The target is a DUF7716 domain-containing protein from Bacteroidales.

Target sequence: MDNLKSEKPYTLGFIIKQVSQQIQVHGFSNENYCIYSKSENIQWDQLCFIDKYPEIKNDEEVYPDFVQKENLELLYYGEQFEDILLNVMDQIGIPSEKDYIEALIFFMENDEFKDF

Starting minibinder sequence: SREERIERALVRLFYMILHFERMSGIYIEEILRLLEKAREAARRGDIERLEEVVRQIERVIEFFFDFLERSRKRFEFVFKRIQ

Co-folded model of the target and the binder:
Amino acid sequence: MDNLKSEKPYTLGFIIKQVSQQIQVHGFSNENYCIYSKSENIQWDQLCFIDKYPEIKNDEEVYPDFVQKENLELLYYGEQFEDILLNVMDQIGIPSEKDYIEALIFFMENDEFKDF
Amino acid sequence: SREERIERALVRLFYMILHFERMSGIYIEEILRLLEKAREAARRGDIERLEEVVRQIERVIEFFFDFLERSRKRFEFVFKRIQ
């Protein structure tokens, strides 16, 4: 079930499909990850990376080595991402690509779940 | 059915609580580690070092509160959908 590996690029759309399928089949998914990308302009085809949470050392967040090396931005914590997807799935029987993307953008801009 | 929907929500809540416990532990362990450093500085009378470590603790507590706020919103939303 861990088809997503760190330090490998996946499109955001591919990640959405993998995680939403896990939620549909099992009712939950592993939330121990963050989604990173070079751009905060959320698009279905955008390349993203899966990696661990930043570590806390003293008073600083220390991002994974790959995230620092590639100068990536944190887009979503895993729990945020999965809650956003679940919220869309609860409101729309079969969500479209546009539905997921609009919800992700809305959350990034407003720190709130979108009502459809 | 309503019973099936409630049961799925309870399973989800269970895993949300496990996630909350795990992530909270990360922040708490770092705070405790810094507290030991603060106690050592206090025993030495190293006021400058003590003040520095206290500021570090404050920053970690800020990160922890950010996590708590995200978690609060998460739980609130789940309970609204159950109703």
């Amino acid at each position: 079930m861990d088809n997503l590996k760190s330090e490998k690029p996946y499109t955001l759309g591919f990640i959405i499909k993998q995680v939403s399928q896990q939620i549909q089949v099992h009712g939950f998914s592993n939330e121990n990850y963050c989604i990173y990308s070079k751009s905060e302009n959320i698009q279905w085809d955008q390349l993203c990376f899966i990696d661990k949470y930043p570590e806390i050392k003293n008073d600083e967040e220390v991002y994974p080595d790959f995230v620092q090396k590639e100068n990536l931005e944190l887009l979503y914590y895993g729990e945020q991402f999965e809650d956003i997807l679940l919220n869309v799935m609860d409101q729309i029987g079969i969500p479209s690509e546009k539905d997921y993307i609009e919800a992700l953008i809305f959350f990034m801009e407003n720190d709130e779940f979108k009502d459809f | 059915s309503r019973e099936e929907r409630i049961e799925r929500a309870l399973v989800r809540l269970f895993y949300m609580i496990l996630h909350f416990e795990r992530m909270s532990g990360i922040y708490i362990e770092e705070i405790l580690r810094l507290l030991e450093k603060a106690r050592e500085a206090a025993r030495r009378g190293d006021i400058e070092r003590l003040e520095e470590v206290v500021r570090q603790i404050e920053r970690v507590i800020e990160f922890f509160f950010d996590f708590l706020e995200r978690s609060r919103k998460r739980f609130e939303f789940v309970f609204k959908r159950i109703q």

Every structure and binding effect here is a computational prediction, and none has been measured.

## Design 1: R70N+R74Q+R81H

What happens when three arginines on the binder's second helix give way to largely uncharged, polar residues? The starting design, our first reference, cannot be placed reliably on the target, so their contacts are unknown.

The modelled interaction gets weaker. This design has no dependable placement either, leaving no contacts to explain the loss.

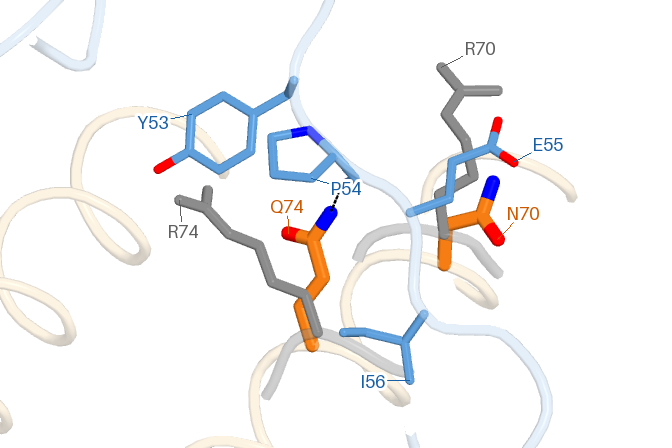
R74Q and R70N near target Tyr53 and Ile56, with the old binder laid onto the new pose, old side chains gray, new ones orange and target residues blue. In every panel, a dashed line is a polar contact in that particular model; the text counts only contacts that most of the models share.

## Design 2: R12H+R22G+E30G

What about the first helix, where Arg12, Arg22 and Glu30, with no known partners, become a histidine and two glycines?

Predicted binding stays about the same. None of the new residues keeps a consistent contact with the target.

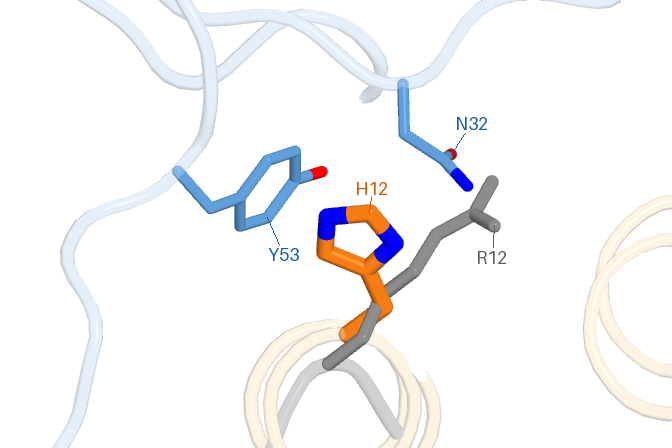
R12H with target Asn32 and Tyr53, the old binder laid onto the new pose.

## Design 3: K73V

Does it matter if Lys73, on the binder's second helix and without assignable contacts, becomes a small, nonpolar valine?

The modelled interaction hardly changes. The binder's placement remains uncertain, so we learn little about this position.

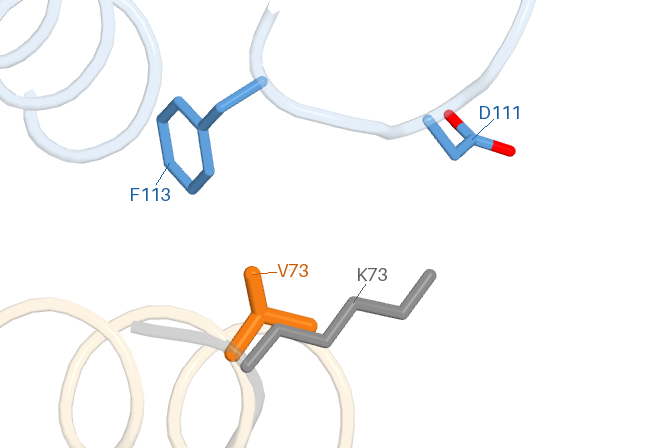
K73V with target Asp111 and Phe113.

## Design 4: L34I+V60L+F63L

Suppose we reshape three hydrophobic residues whose partners are unknown, Leu34 on the first helix and Val60 and Phe63 on the second. What follows?

The design is expected to bind about as well as the reference. Ile34 rests against target Asn58 and Leu63 against target Glu61, while Leu60 grazes target Ile56, Asn58 and Asp59. These contacts bring no evident advantage.

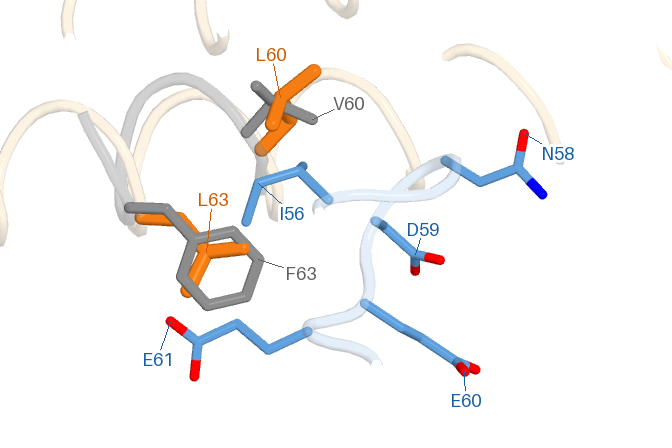
F63L and V60L with target Ile56, Asn58, Asp59 and Glu61.

## Design 5: R12Y+Y15G+L34K

What if the first helix gains a tyrosine at 12, loses one at 15 and takes a lysine at 34? None of the old residues has an established contact.

Predicted binding is roughly unchanged. Tyr12 lies against target Phe28 and Leu86 and hydrogen-bonds to Asp83. Gly15 only brushes target Phe28 and Glu31, as Lys34 does target Asn58. An even result can conceal edits that offset one another.

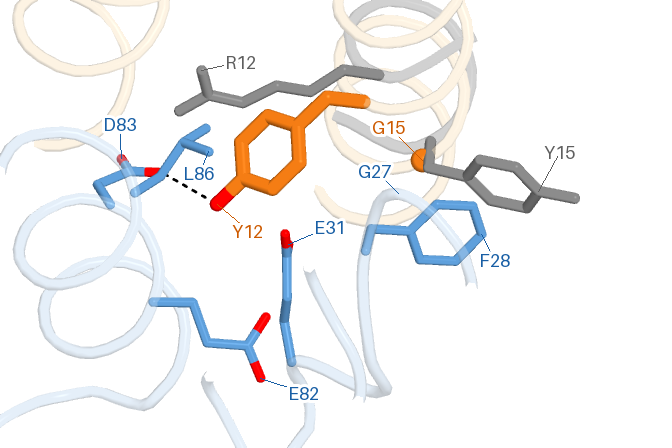
R12Y and Y15G with target Phe28, Glu31, Asp83 and Leu86.

## Design 6: R12Y

How does tyrosine fare in place of the binder's Arg12, still without known contacts, when Tyr15 and Leu34 stay?

The modelled interaction gets stronger, and R12Y is carried into a new reference. Tyr12 again meets target Phe28 and Leu86 and hydrogen-bonds to Asp83. Tyrosine probably suits this patch by offering both a broad ring for the nonpolar residues and a hydroxyl for the acid. The comparison with design 5 suggests that Y15G, L34K or both cancelled this benefit.

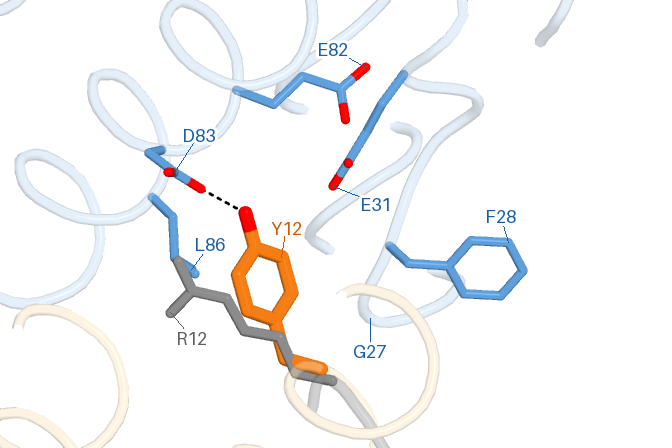
R12Y with target Phe28, Asp83 and Leu86.

## Design 7: R8K+R33K+F63L

How much do three conservative edits matter? In the reference, binder Arg8 has no lasting contact, Arg33 hydrogen-bonds to target Asn58, and Phe63 lies across target Ile56, Glu60 and Glu61.

This is expected to be a weaker binder, and its placement becomes uncertain. Lysine may not reproduce arginine's hydrogen bonding, or leucine may cover less surface than the ring, but the effects cannot be separated here.

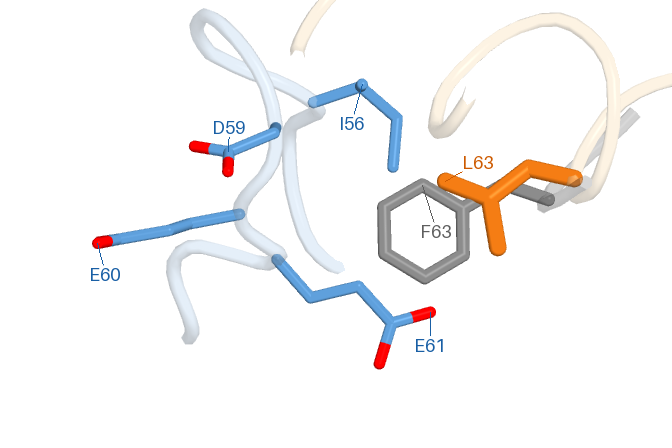
F63L with target Ile56, Glu60 and Glu61, the variant laid onto the earlier design's pose.

## Design 8: R74V

Binder Arg74, on the second helix, forms salt bridges with target Glu31 and Asp83 and leans on Glu79 and Asp83. What would valine do there?

The modelled interaction gets much weaker, with no reliable docked arrangement. Valine has neither the reach nor the positive charge to join these acids, which probably explains the large cost of a single edit.

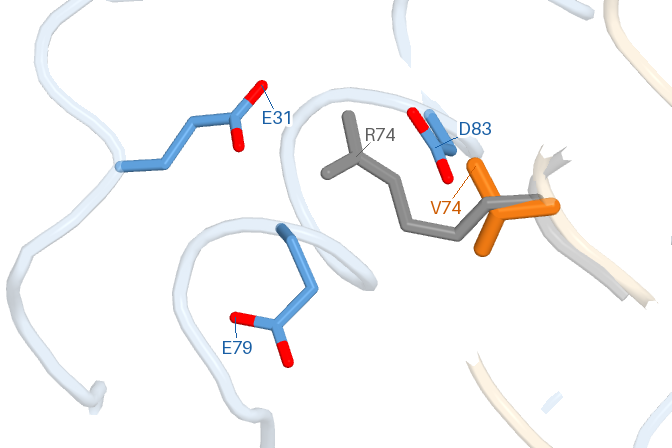
R74V with target Glu31, Glu79 and Asp83, the variant laid onto the earlier design's pose.

## Design 9: E30M+Q56T+F77H

What comes of editing contacts on both helices? Binder Glu30 touches target Ile56 and hydrogen-bonds to the Asn58 backbone, Gln56 meets target Asn58 and Asp59, and Phe77 sits among target Asp83, Leu86, Asn87 and Phe113.

A much weaker binder is expected, and its contacts cannot be assigned. The more polar histidine may suit target Leu86 and Phe113 poorly, though either of the other edits could contribute.

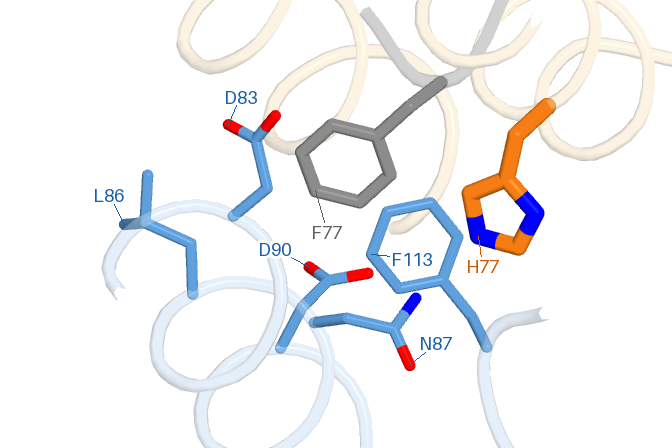
F77H with target Asp83, Leu86, Asn87 and Phe113.

## Design 10: R81I

Near the end of the second helix, binder Arg81 rests on target Leu86 and Asp90 and forms a salt bridge with the latter. How does isoleucine compare?

It makes the modelled interaction far weaker, and the binder loses its defined placement. Isoleucine could in principle pack against leucine, but it cannot pair with an acid, so the lost salt bridge is a likely cause.

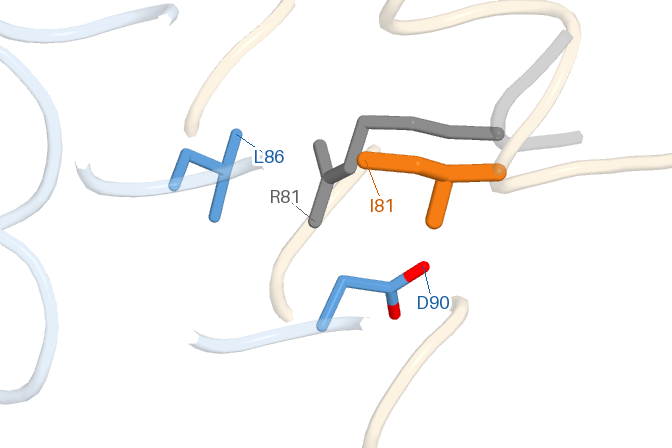
R81I with target Leu86 and Asp90.

## Design 11: Y12R+K73E+F77Q

Binder Tyr12 engages target Phe28, Asp83 and Leu86, Lys73 pairs with target Asp111, and Phe77 fills the site beside target Leu86 and Phe113. What if both rings go and the charge at 73 is reversed?

The design is expected to bind more weakly and has no trustworthy placement. Lost aromatic packing and repulsion from target Asp111 are plausible reasons, but neither is isolated.

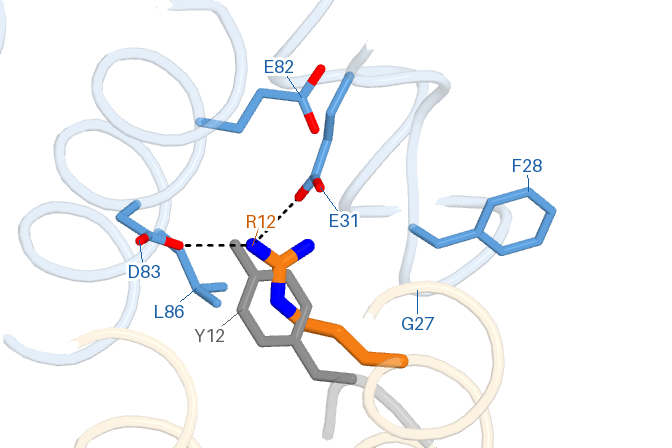
Y12R with target Phe28, Asp83 and Leu86.

## Design 12: R22E+M23R+E76D

On the first helix, Arg22 touches and hydrogen-bonds to target Asn32, and Met23 lies against target Tyr53. Glu76, on the second, has no regular partner. What does rearranging the charges at 22 and 23, and shortening 76, do?

The modelled interaction gets much stronger, and all three edits enter the reference. Glu22 only skims target Asn32, Arg23 keeps the Tyr53 contact, and Asp76 remains unengaged. Elsewhere, binder Arg8 gains hydrogen bonds to the backbone of target Ile23 and Gln24. Arginine may pair favorably with the tyrosine ring and help seat the helix, although no single edit can take the credit.

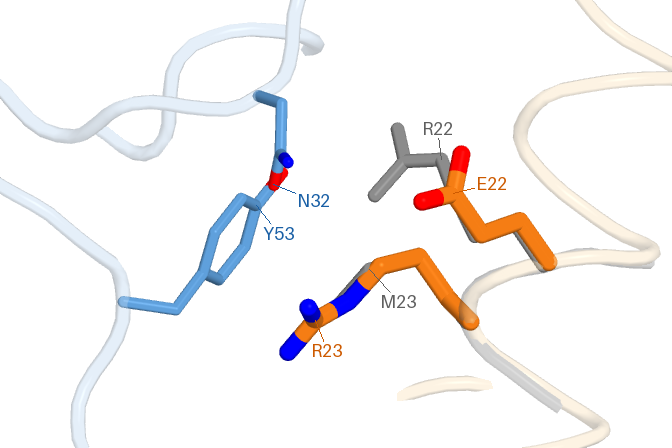
M23R and R22E with target Asn32 and Tyr53.

## Design 13: V54I

Binder Val54, on the second helix, makes no sustained target contact. Does one more carbon make a difference?

Expected binding is about the same, so the reference stands. Ile54 also stays out of the interface, and binder Arg33 gains a hydrogen bond to target Asn58 without evident benefit.

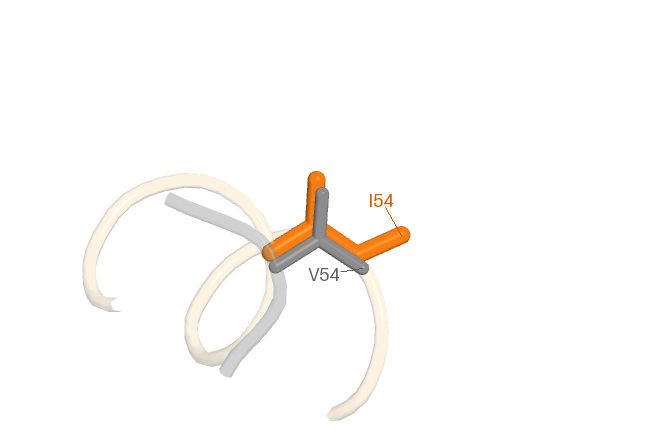
V54I, with no target residue close enough to be drawn.

## Design 14: E22T+R23W+V60Y

Binder Glu22 skims target Asn32, Arg23 rests on target Tyr53, and Val60 meets target Ile56. How are a threonine and two large aromatic residues received?

The modelled interaction gets far weaker, and no clear placement emerges. The rings may crowd their sites, or the lost charges may matter, but there are no contacts to decide between these ideas.

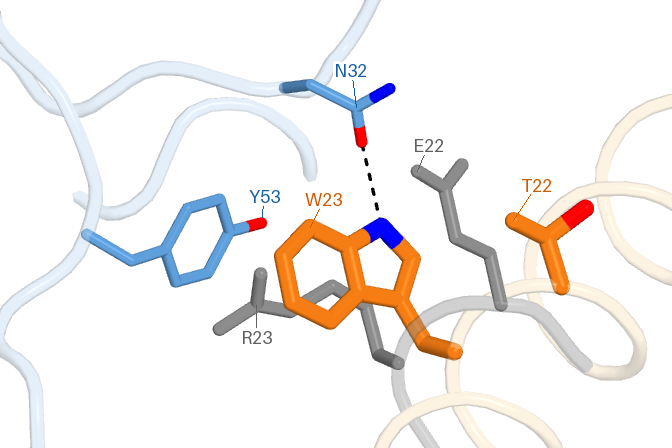
R23W and E22T with target Asn32 and Tyr53.

## Design 15: Y12R+E22R+R23M

What if three binder positions return to their starting residues? Tyr12 currently engages target Phe28, Asp83 and Leu86, while Glu22 and Arg23 face target Asn32 and Tyr53.

This is expected to be a much weaker binder, again without a dependable placement. Only E76D now separates it from the start, so that edit alone seems unable to sustain the earlier gains.

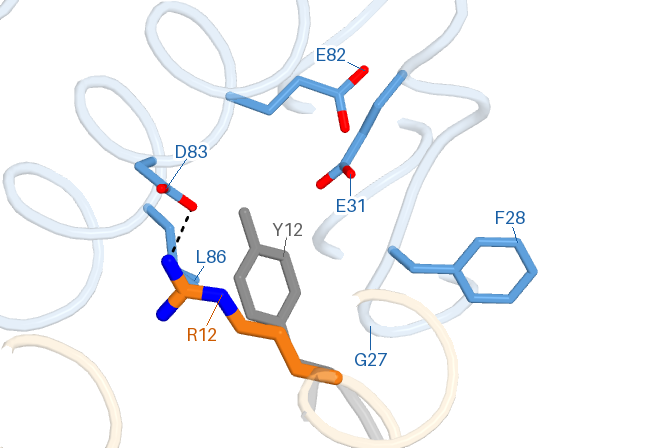
Y12R with target Phe28, Glu31, Asp83 and Leu86.

## Design 16: F63L

Binder Phe63 spans target Ile56, Glu60 and Glu61. What happens when leucine replaces it and nothing else is edited?

The modelled interaction holds about level, and the reference keeps Phe63. Leu63 retains the contact with target Glu61. Meanwhile, binder His19 gains packing and a hydrogen bond with target Glu79, as binder Arg70 loses its salt bridge to that acid. The ring appears dispensable here, which hints that the lysine edits mattered in design 7, though that reference was different.

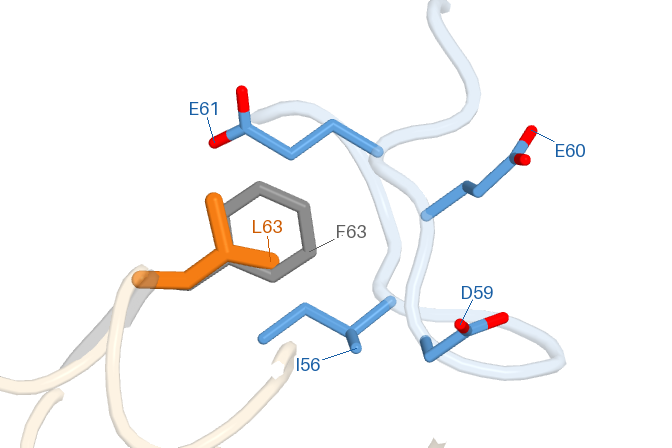
F63L with target Ile56, Asp59, Glu60 and Glu61.

## Design 17: R5K+L10F+R59K

Arg5 and Leu10, on the first helix, have no steady target partners, while Arg59, on the second, touches target Asp59. What should we expect from two lysines and a phenylalanine?

A stronger binder is predicted, and all three edits pass into the reference. Lys5 and Phe10 remain unengaged, and Lys59 still touches target Asp59. Elsewhere, binder His19 gains packing and a hydrogen bond with target Glu79, Glu30 gains a hydrogen bond to the target's Asn58 backbone, and Arg81 loses its packing against target Asp90. The edited residues' own contacts do not explain the gain, which may be indirect.

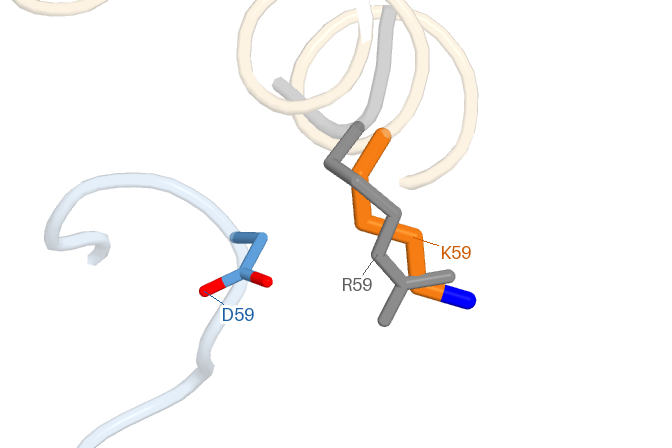
R59K with target Asp59.

## Design 18: V11I+Y15K+E36D

On the first helix, Val11 touches target Gly27 and Phe28, Tyr15 also rests on Phe28, and Glu36 has no consistent partner. What comes of trading the ring for lysine alongside two conservative edits?

The modelled interaction gets stronger, making this the reference. Ile11 stays against target Phe28. Lys15 lies along target Phe28 and Glu31, hydrogen-bonds to the Ser29 backbone, and forms salt bridges with Glu31 and Glu82. Target Glu82 also gains packing from binder Tyr12 and a salt bridge from Arg74, while target Asn32 loses packing from binder His19 and a hydrogen bond from Glu22.

Lysine plausibly preserves nonpolar contact with its carbon chain while bringing a positive charge to the acids, but its contribution is not isolated.

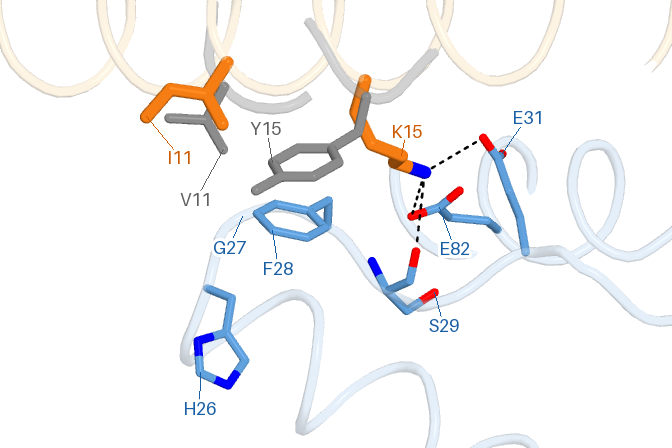
Y15K and V11I with target Phe28, Ser29, Glu31 and Glu82.

## Design 19: I11V+E22R+R23M

Binder Ile11 touches target Phe28, Glu22 grazes target Asn32, and Arg23 lies against target Tyr53. What if all three revert while Tyr12 and Lys15 stay?

The design is expected to be a far weaker binder. Met23 still meets target Tyr53, but Val11 and Arg22 hold no lasting contacts. Binder Arg8 loses its hydrogen bond to the target's Ile23 backbone, Tyr12 its packing with target Glu82, and His19 its packing with target Glu31. Together with design 12, this suggests that the Glu22 and Arg23 pair helps seat the first helix, though I11V may share in the loss.

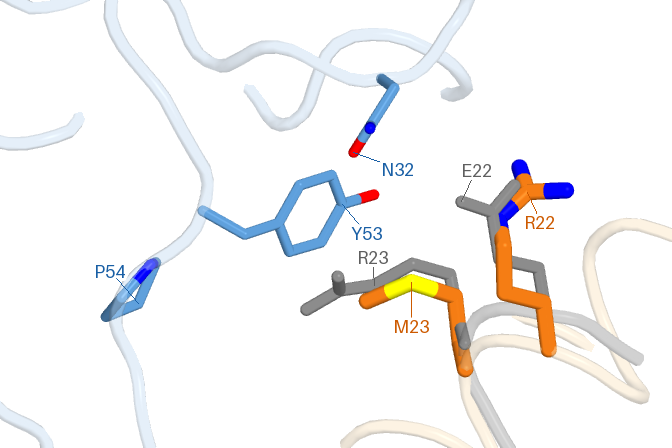
R23M and E22R with target Asn32, Tyr53 and Pro54.

## What the target wants

The best overall is design 18, expected to be a much stronger binder than the start and modelled with a confident interface. It carries R5K+L10F+V11I+R12Y+Y15K+R22E+M23R+E36D+R59K+E76D.

Final sequence: SREEKIERAFIYLFKMILHFEERSGIYIEEILRLLDKAREAARRGDIERLEEVVRQIEKVIEFFFDFLERSRKRFDFVFKRIQ

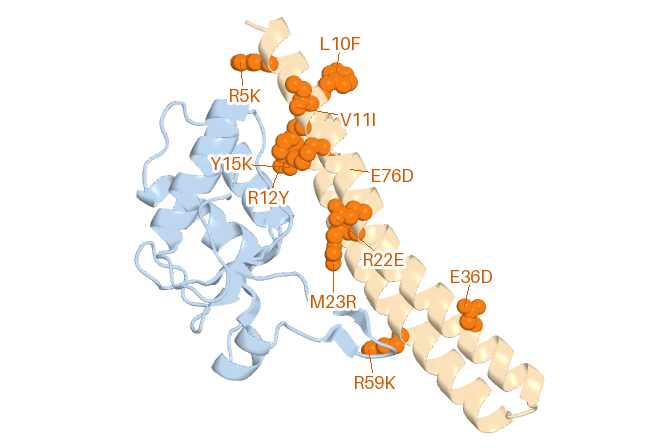
The whole final complex, with the target pale blue, the binder pale orange and side chains that differ from the start as orange spheres.

The predictions favor long, positive side chains facing the target's acids: Arg74 at target Glu31, Glu82 and Asp83, and Arg81 at target Asp90. They also favor tyrosine at 12, packing against target Phe28 and Leu86 while hydrogen-bonding to Asp83. Single edits support all three positions.

Combined edits lend less direct support to Lys15 at target Glu31 and Glu82, Lys73 at target Asp111, a nonpolar ring at 77 beside target Leu86 and Phe113, and Glu22 paired with an Arg23 that rests on target Tyr53. In the model, binder Arg8 and His19 add hydrogen bonds, while Tyr27, Glu30, Val60 and Phe63 surround target Ile56, with leucine tolerated at 63.

The predictions argue against short, nonpolar residues at 74 or 81 and against a return to arginine at 12. More tentatively, they disfavor polar residues at 77, restoring Arg22 with Met23, and placing bulky rings at 23 and 60 together.